The target is a phage protein from the Terrabacteria group.

Target sequence: MLTLIKLKEDEQVIIYEYIPEDDISNGKGSVTFNKKDAEVIDFSLSEIENEEYFMLYRNKSFSVVRDFIEKQEFPENYKIAWY

Starting minibinder sequence: MSEEEVKKEFEYNMQIYKKMMEELKKLKEEAKNSKDEELKKLIDDLIFFYETDEKFLKRQFEKNEEEAKKALKLLKRVVVEFYFNLIIVKKKIQ

In silico complex, binder last:
Amino acid sequence: MLTLIKLKEDEQVIIYEYIPEDDISNGKGSVTFNKKDAEVIDFSLSEIENEEYFMLYRNKSFSVVRDFIEKQEFPENYKIAWY
Amino acid sequence: MSEEEVKKEFEYNMQIYKKMMEELKKLKEEAKNSKDEELKKLIDDLIFFYETDEKFLKRQFEKNEEEAKKALKLLKRVVVEFYFNLIIVKKKIQ
Repeated sequence: MLTLIKLKEDEQVIIYEYIPEDDISNGKGSVTFNKKDAEVIDFSLSEIENEEYFMLYRNKSFSVVRDFIEKQEFPENYKIAWY
Repeated sequence: MSEEEVKKEFEYNMQIYKKMMEELKKLKEEAKNSKDEELKKLIDDLIFFYETDEKFLKRQFEKNEEEAKKALKLLKRVVVEFYFNLIIVKKKIQ
């Protein structure tokens, strides 16, 4: 389970934070995209991801935000569940 | 670790990374006619993730000594993740 929250949007940049398992004690991560070309400018891993080889939450956030850019729709928050 | 050792390890791991990217792109070609849309999406996502990480890690490595050490640490993690994702893709293609 993962929640994305929009932190910043302007003409050139979109920033989402992500909350692994909807529990802020896991540490929030973030992803920053260029809106024009959907390139990732920067990211910050959640604390729980620093102890793992797999960056599952970051990778899912990359995929979802890229889809937002393709649709040009940037929700204030978005929940993702995968089982 | 010395600066020279950090650079050598980064180059070594980046060579492995590039070989895995070549393999992933071959798997994309093998799967292009597959009816498994989830597999094709997974492959496209993995290419996106690892091209992104390649650009980011190279940029961070060139900033300064502290960032280069952090980039090497992250690169080693990404190489392991990439390797296991390649195994997953290969199993799903078969």

All structures and outcomes here are computed predictions rather than measurements, and real binding may differ.

Round 1 applies p.Val80Trp + p.Glu81Leu to the starting binder, our first parent, and predicted binding is about unchanged. In helix 3, Val80 rests against target Tyr53, while Glu81 touches target Phe54 and hydrogen-bonds to target Asn59 and the Met55 backbone. Neither replacement holds a steady contact, so the contacts do not explain the tie. The parent stays.

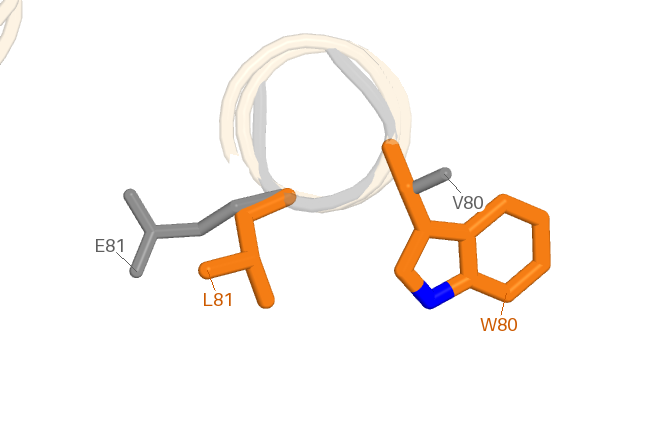
Close-up of p.Val80Trp + p.Glu81Leu, old binder laid onto the new pose, with old side chains gray and new ones orange; target residues, blue in other close-ups, are too distant to draw. Dashes in these pictures mark polar contacts in a single prediction; the text goes by what most predictions agree on, which may be fewer bonds.

Round 2, p.Asp45Gln, gives a predicted loss. Asp45 in helix 2 hydrogen-bonds to target Ser63 and forms a salt bridge with target Arg66, whereas neutral glutamine only grazes Ser63. A short, negatively charged side chain probably suits this polar, arginine-bearing spot better, and Asp45 is retained.

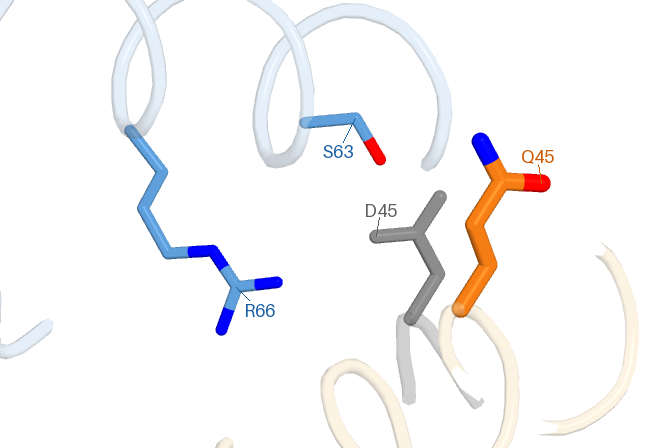
The p.Asp45Gln swap beside target Ser63 and Arg66.

Round 3 combines p.Thr52Met + p.Asp53Thr + p.Arg59Met and yields a poorer predicted binder. Along helix 2, Met52 keeps threonine's contact with target Val40 but trades target Phe62 for Glu39. Thr53 offers target Arg58 a hydrogen bond in place of a salt bridge, and Met59 cannot reproduce arginine's hydrogen bond to the target Ile41 backbone. Any of these could matter, and none is kept.

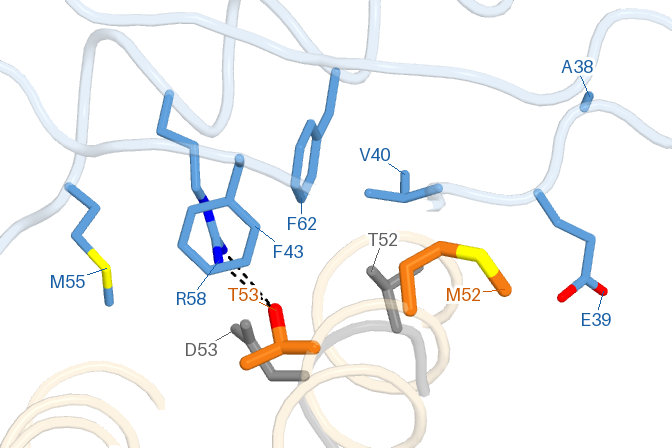
The p.Thr52Met + p.Asp53Thr swaps, with target residues including Glu39, Val40, Arg58 and Phe62.

In round 4, p.Lys41Asn + p.Asp53Ser + p.Leu74Phe brings a large predicted loss. The parent holds Lys41 near the like-charged target Arg66, pairs Asp53 with target Arg58, and fits Leu74 against target Phe43 and Met55. The variant cannot be placed reliably on the target, so a missing salt bridge or a crowded ring is only a guess at the cause. The parent stands.

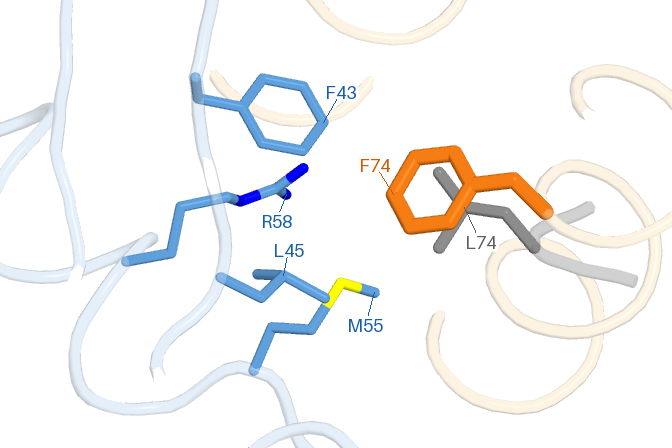
The p.Leu74Phe swap among target Phe43, Leu45, Met55 and Arg58.

Round 5 tries p.Phe48Met + p.Asp53Phe + p.Arg77Gln, a far poorer predicted binder that is discarded. In the parent, Phe48 lies against target Phe33, Phe62 and Arg66, and Arg77 hydrogen-bonds to the target backbone at Glu49 and Glu52. The new complex is too uncertain to assign contacts. Every variant lacking Asp53 has fared badly, which suggests that its salt bridge matters, though other swaps always accompany the change.

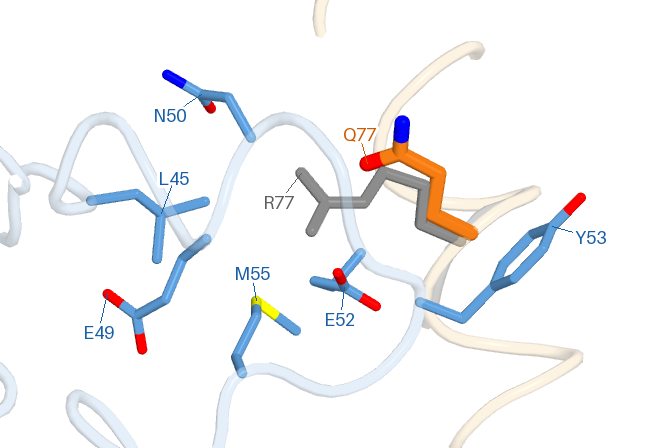
The p.Arg77Gln swap, laid onto the earlier design's pose, near target Glu49, Asn50, Glu52 and Tyr53.

With p.Phe49Tyr, round 6 ends in a predicted loss. Phe49 in helix 2 sits against target Asn59, Phe62 and Ser63. Tyrosine keeps the Asn59 contact and hydrogen-bonds to Ser63, but gives up Phe62. The added hydroxyl seems a poor exchange for nonpolar contact with that ring, and the swap is dropped.

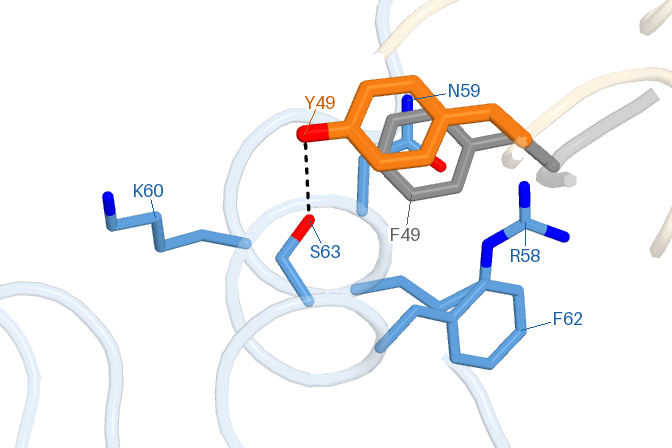
The p.Phe49Tyr swap, with target residues including Asn59, Phe62 and Ser63.

Round 7 makes p.Met20Gln, and the result is a predicted gain. Neither side chain at this helix 1 position steadily touches the target. Elsewhere, binder Phe56 picks up target Val40 and Ile41, and binder Lys41 is no longer near target Arg66, although binder Arg59 loses its backbone hydrogen bond. The effect is presumably indirect, perhaps through how the helices settle. This design becomes the parent.

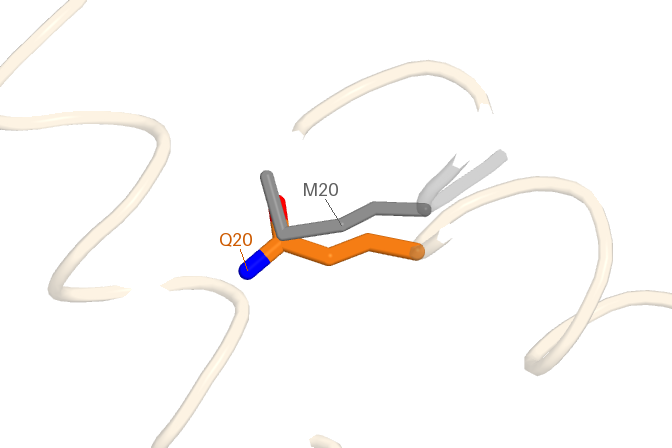
The p.Met20Gln swap, with no target residue close enough to draw.

Round 8, p.Tyr17Leu + p.Phe49Ile, produces a better predicted binder. Position 17 in helix 1 has no steady target contact before or after. Ile49 meets target Asn59 and Phe62 just as phenylalanine does, so those contacts need no aromatic ring. Binder Arg59 now hydrogen-bonds to the target backbone at Val40 and Ile41, while binder Asp45 loses its bond to target Ser63. The credit cannot be divided, and both swaps pass into the new parent.

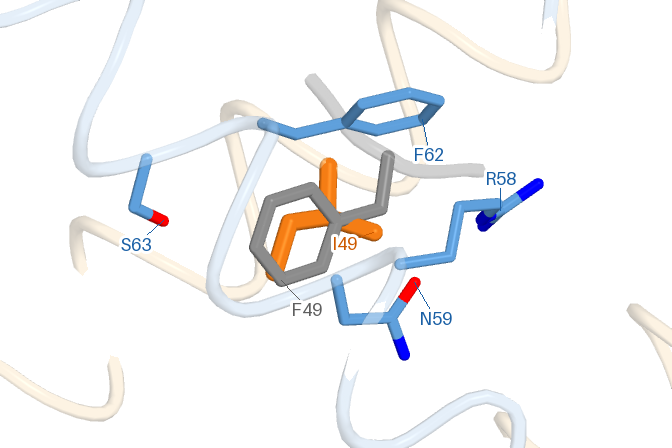
The p.Phe49Ile swap beside target Arg58, Asn59, Phe62 and Ser63.

In round 9, p.Glu54Ile + p.Arg77Met leads to a predicted loss. Position 54 in helix 2 stays out of steady contact. In helix 3, Met77 keeps arginine's contact with target Met55 and adds target Tyr53, but it cannot hydrogen-bond to the backbone of target Glu49 and Glu52. That is a plausible cause, though this pair does not isolate it. Neither swap is kept.

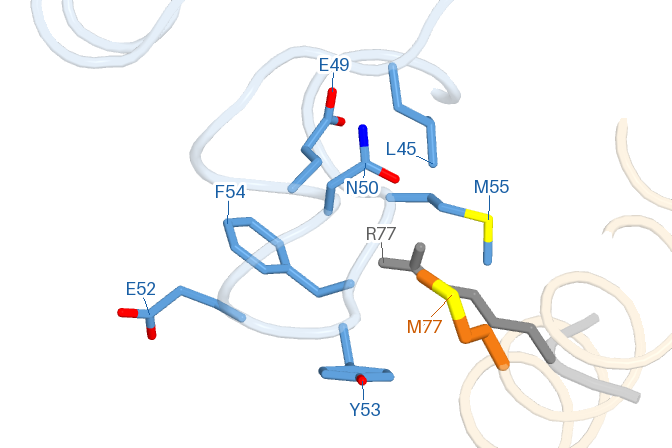
The p.Arg77Met swap, with target residues including Glu49, Glu52, Tyr53 and Met55.

Round 10 introduces p.Glu38Ala + p.Leu42Phe, with essentially no predicted change. Neither helix 2 position holds a steady target contact, before or after, which may be why removing a charge and adding a ring matter so little. The parent is unchanged.

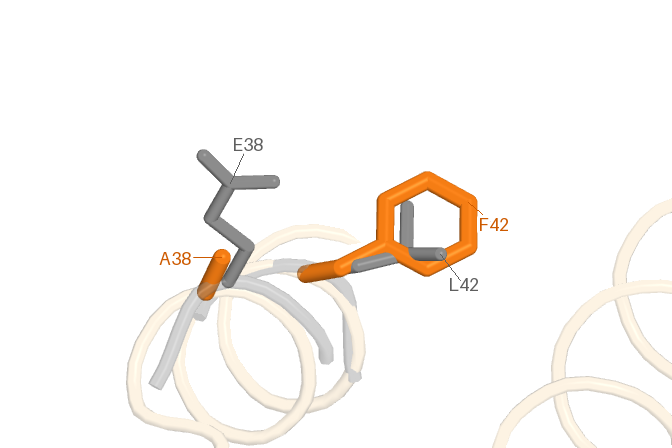
The p.Glu38Ala + p.Leu42Phe swaps, with no target residue near enough to show.

Round 11, p.Ile47Glu + p.Leu75Ile + p.Arg77Met, gives a poorer predicted binder. Binder positions 47 and 75 make no lasting target contact in either form. Met77 again gives up the backbone hydrogen bonds, this time lying against target Tyr53, Phe54 and Met55. Binder Asp44 gains a salt bridge with target Arg66, but binder Phe48 and Thr52 both lose target Phe62. The set is rejected without a single clear culprit.

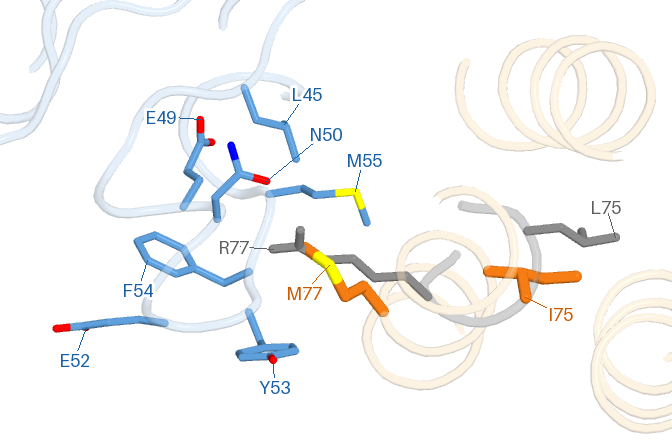
The p.Leu75Ile + p.Arg77Met swaps near target Glu49, Glu52, Tyr53, Phe54 and Met55.

For round 12, p.Ile49Tyr + p.Phe56Leu + p.Glu81Asp, the predicted loss is large. Tyr49 keeps isoleucine's partners and adds hydrogen bonds to target Ser63 and the Asn59 backbone. Leu56 still touches target Ile41 and Phe43, and the shorter Asp81 preserves glutamate's hydrogen bonds. Elsewhere, binder Phe48 loses target Phe62 and some backbone bonds shift, but the contacts hardly explain so steep a fall. The parent remains.

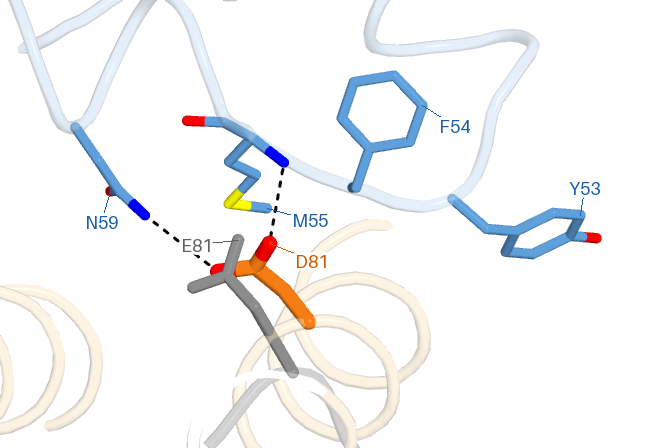
The p.Glu81Asp swap with target Tyr53, Phe54, Met55 and Asn59.

Round 13 tests p.Arg77Met alone and shows a predicted loss. Methionine again touches target Tyr53 and Met55 while forfeiting the bonds to the target Glu49 and Glu52 backbone. Arginine can donate hydrogen bonds to a loop's exposed carbonyls, and in this parent the extra nonpolar contact apparently does not replace them. Arg77 stays.

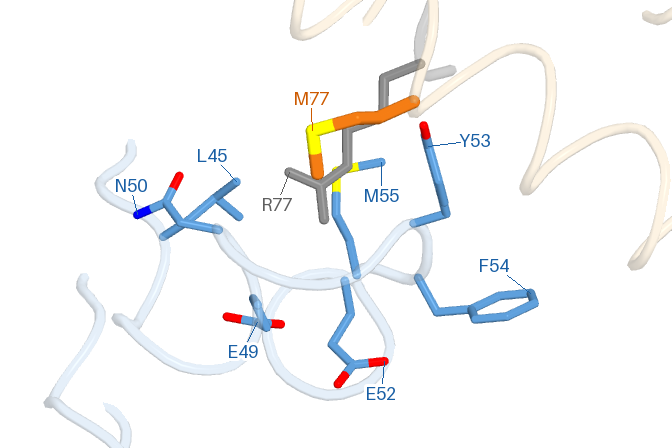
The p.Arg77Met swap near target Leu45, Glu49, Glu52, Tyr53 and Met55.

In round 14, p.Glu81Thr makes a poorer predicted binder. Threonine touches target Tyr53 and Phe54 but lacks glutamate's hydrogen bonds to target Asn59 and the Met55 backbone, probably because it is too short. Glu81 is kept. Its bonds seem useful without being decisive, since round 1 loses them at no net cost and round 12 fares badly with them intact.

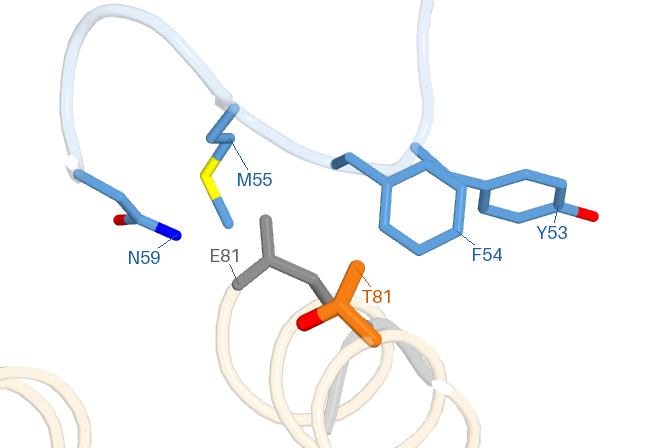
The p.Glu81Thr swap beside target Tyr53, Phe54, Met55 and Asn59.

Round 15 pairs p.Arg59Lys + p.Glu81Gly, for a predicted loss. Lys59 keeps the positive charge but loses arginine's hydrogen bonds to the target Val40 and Ile41 backbone, a reminder that equal charge does not mean equal contacts. Gly81 has no side chain to hydrogen-bond with and only brushes target Tyr53 and Phe54. Either swap may contribute, and both are dropped.

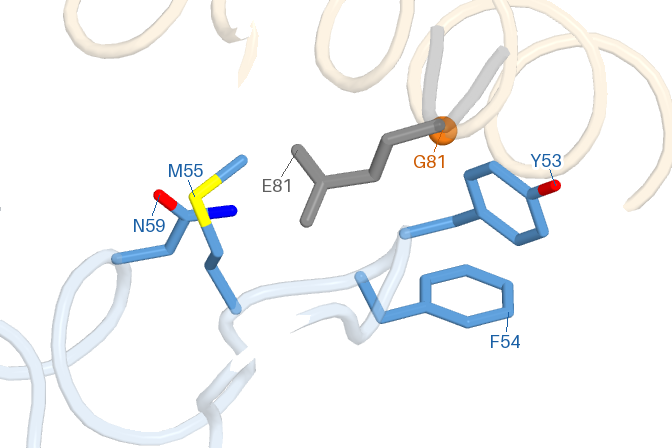
The p.Glu81Gly swap near target Tyr53, Phe54, Met55 and Asn59.

Round 16 combines p.Ile47Glu + p.Phe56Leu + p.Lys69Arg and delivers a predicted gain. Positions 47 in helix 2 and 69 in helix 3 remain without steady target contacts. The smaller Leu56 holds target Phe43 but lets go of target Ile41. Binder Asp45 regains its hydrogen bond to target Ser63, and binder Phe48 trades target Phe62 for Val40. No swap is isolated, and all three enter the parent. Notice that two of them also appear in the losing sets of rounds 11 and 12.

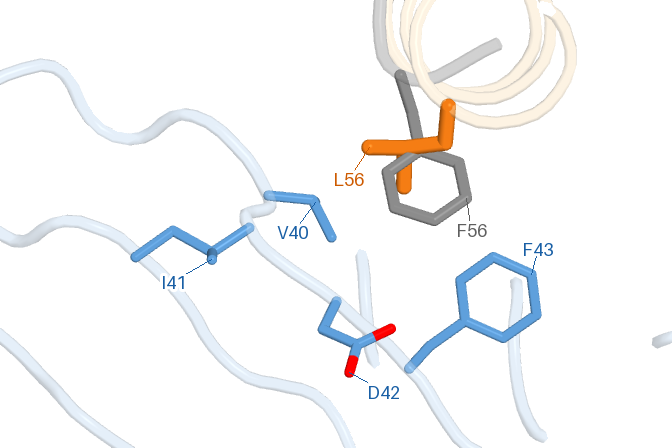
The p.Phe56Leu swap with target Val40, Ile41, Asp42 and Phe43.

With p.Phe48Leu + p.Ile49Val, round 17 yields a poorer predicted binder. Both helix 2 side chains shrink. Leu48 keeps target Arg66 and picks up Phe62, but no longer reaches target Phe33 or Val40. Val49 keeps target Asn59 and loses Phe62. Together they probably cover this hydrophobic patch less fully, and the parent is retained.

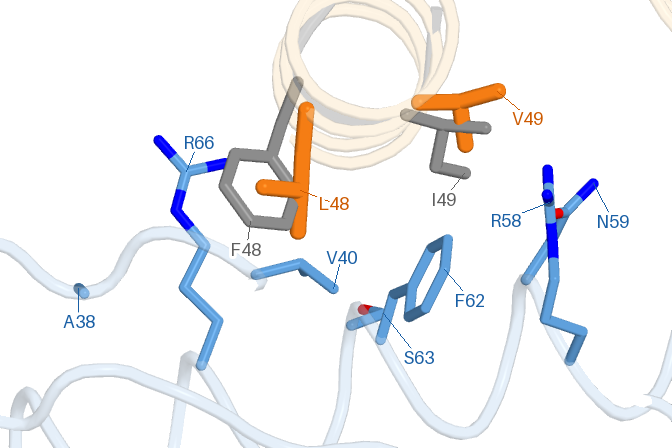
The p.Phe48Leu + p.Ile49Val swaps, with target residues including Val40, Asn59, Phe62 and Arg66.

Round 18, p.Gln15Lys + p.Lys70Glu + p.Ile93Met, leaves predicted binding about level. These positions in helices 1 and 3 have no steady target partners with either set of side chains. Binder Phe48 recovers target Phe62 without evident benefit, and the swaps are not carried forward.

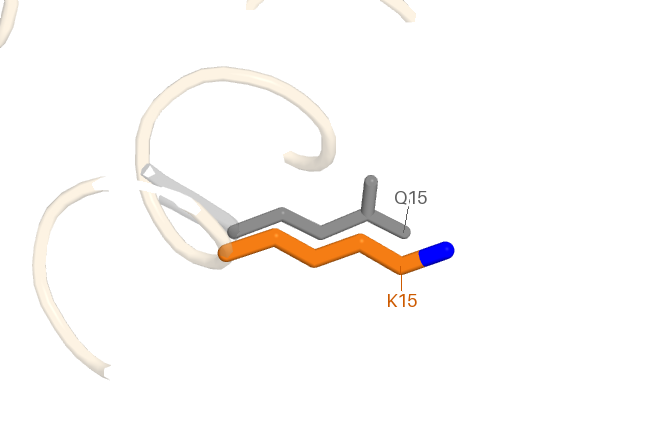
The p.Gln15Lys swap, with no target residue within drawing range.

Round 19 tries p.Arg77Met + p.Val78Ala, and the prediction is roughly a tie. Met77 exchanges the backbone hydrogen bonds for contact with target Leu45, Tyr53, Phe54 and Met55. Ala78 settles against target Met55, which valine only skims, while binder Glu81 and Phe84 lose target Phe54. A smaller neighbour may let methionine fit well enough to offset the cost seen in round 13, although the parent has also changed since then. The swaps are not adopted.

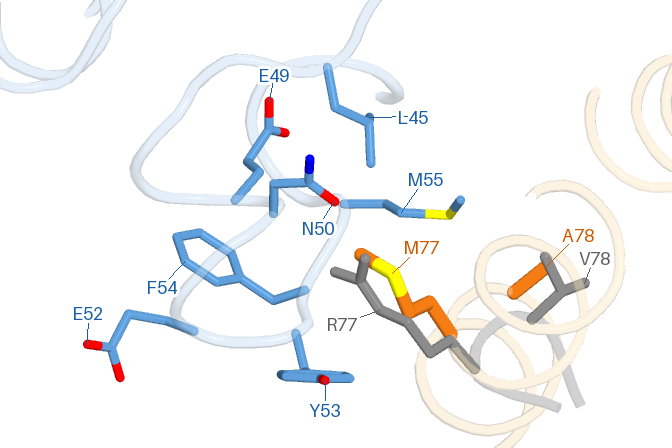
The p.Arg77Met + p.Val78Ala swaps, with target residues including Leu45, Tyr53, Phe54 and Met55.

The best design overall comes from round 16 and carries p.Tyr17Leu + p.Met20Gln + p.Ile47Glu + p.Phe49Ile + p.Phe56Leu + p.Lys69Arg. It is a far better predicted binder than the start, and its interface is modelled with confidence.

Final sequence: MSEEEVKKEFEYNMQILKKQMEELKKLKEEAKNSKDEELKKLIDDLEFIYETDEKLLKRQFEKNEEEARKALKLLKRVVVEFYFNLIIVKKKIQ

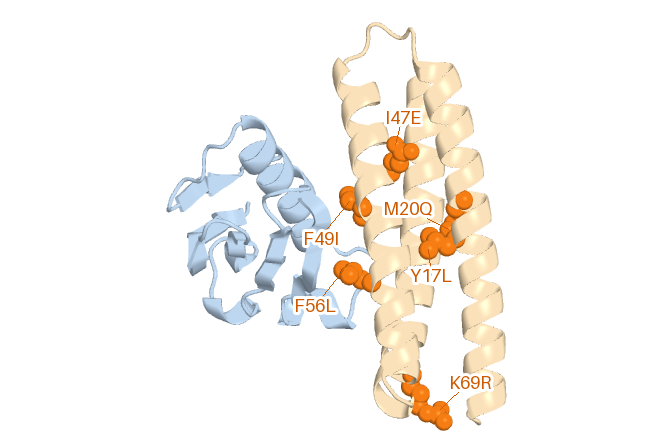
The whole final complex, with the target pale blue, the binder pale orange and side chains that differ from the start as orange spheres.

For this target, the predictions favor a hydrophobic face on binder helices 2 and 3, edged with polar anchors. On helix 2, that means bulky Phe48 against target Phe33, Val40 and Arg66, nonpolar Ile49 and compact Thr52 against target Phe62, and a hydrophobic residue such as Leu56 against target Phe43. Around them, Asp45 hydrogen-bonds to target Ser63, and Arg59 reaches the target Ile41 backbone. Binder Lys41, Asp53 and Lys55 pair with target Asp67, Arg58 and Glu39, respectively, though none of these bridges is tested alone.

On helix 3, the predictions favor long polar side chains, Arg77 and Glu81, that hydrogen-bond to the target backbone between Glu49 and Met55. Nonpolar Leu74 and Phe84 flank them, covering target Phe43, Met55 and Phe54. The models disfavor glutamine at binder position 45, tyrosine at 49, threonine at 81, methionine at 77 on its own, shrinking 48 and 49 together and, less certainly, replacing Asp53. They also reward some changes away from the interface, as Gln20 shows, so contacts alone are an incomplete guide.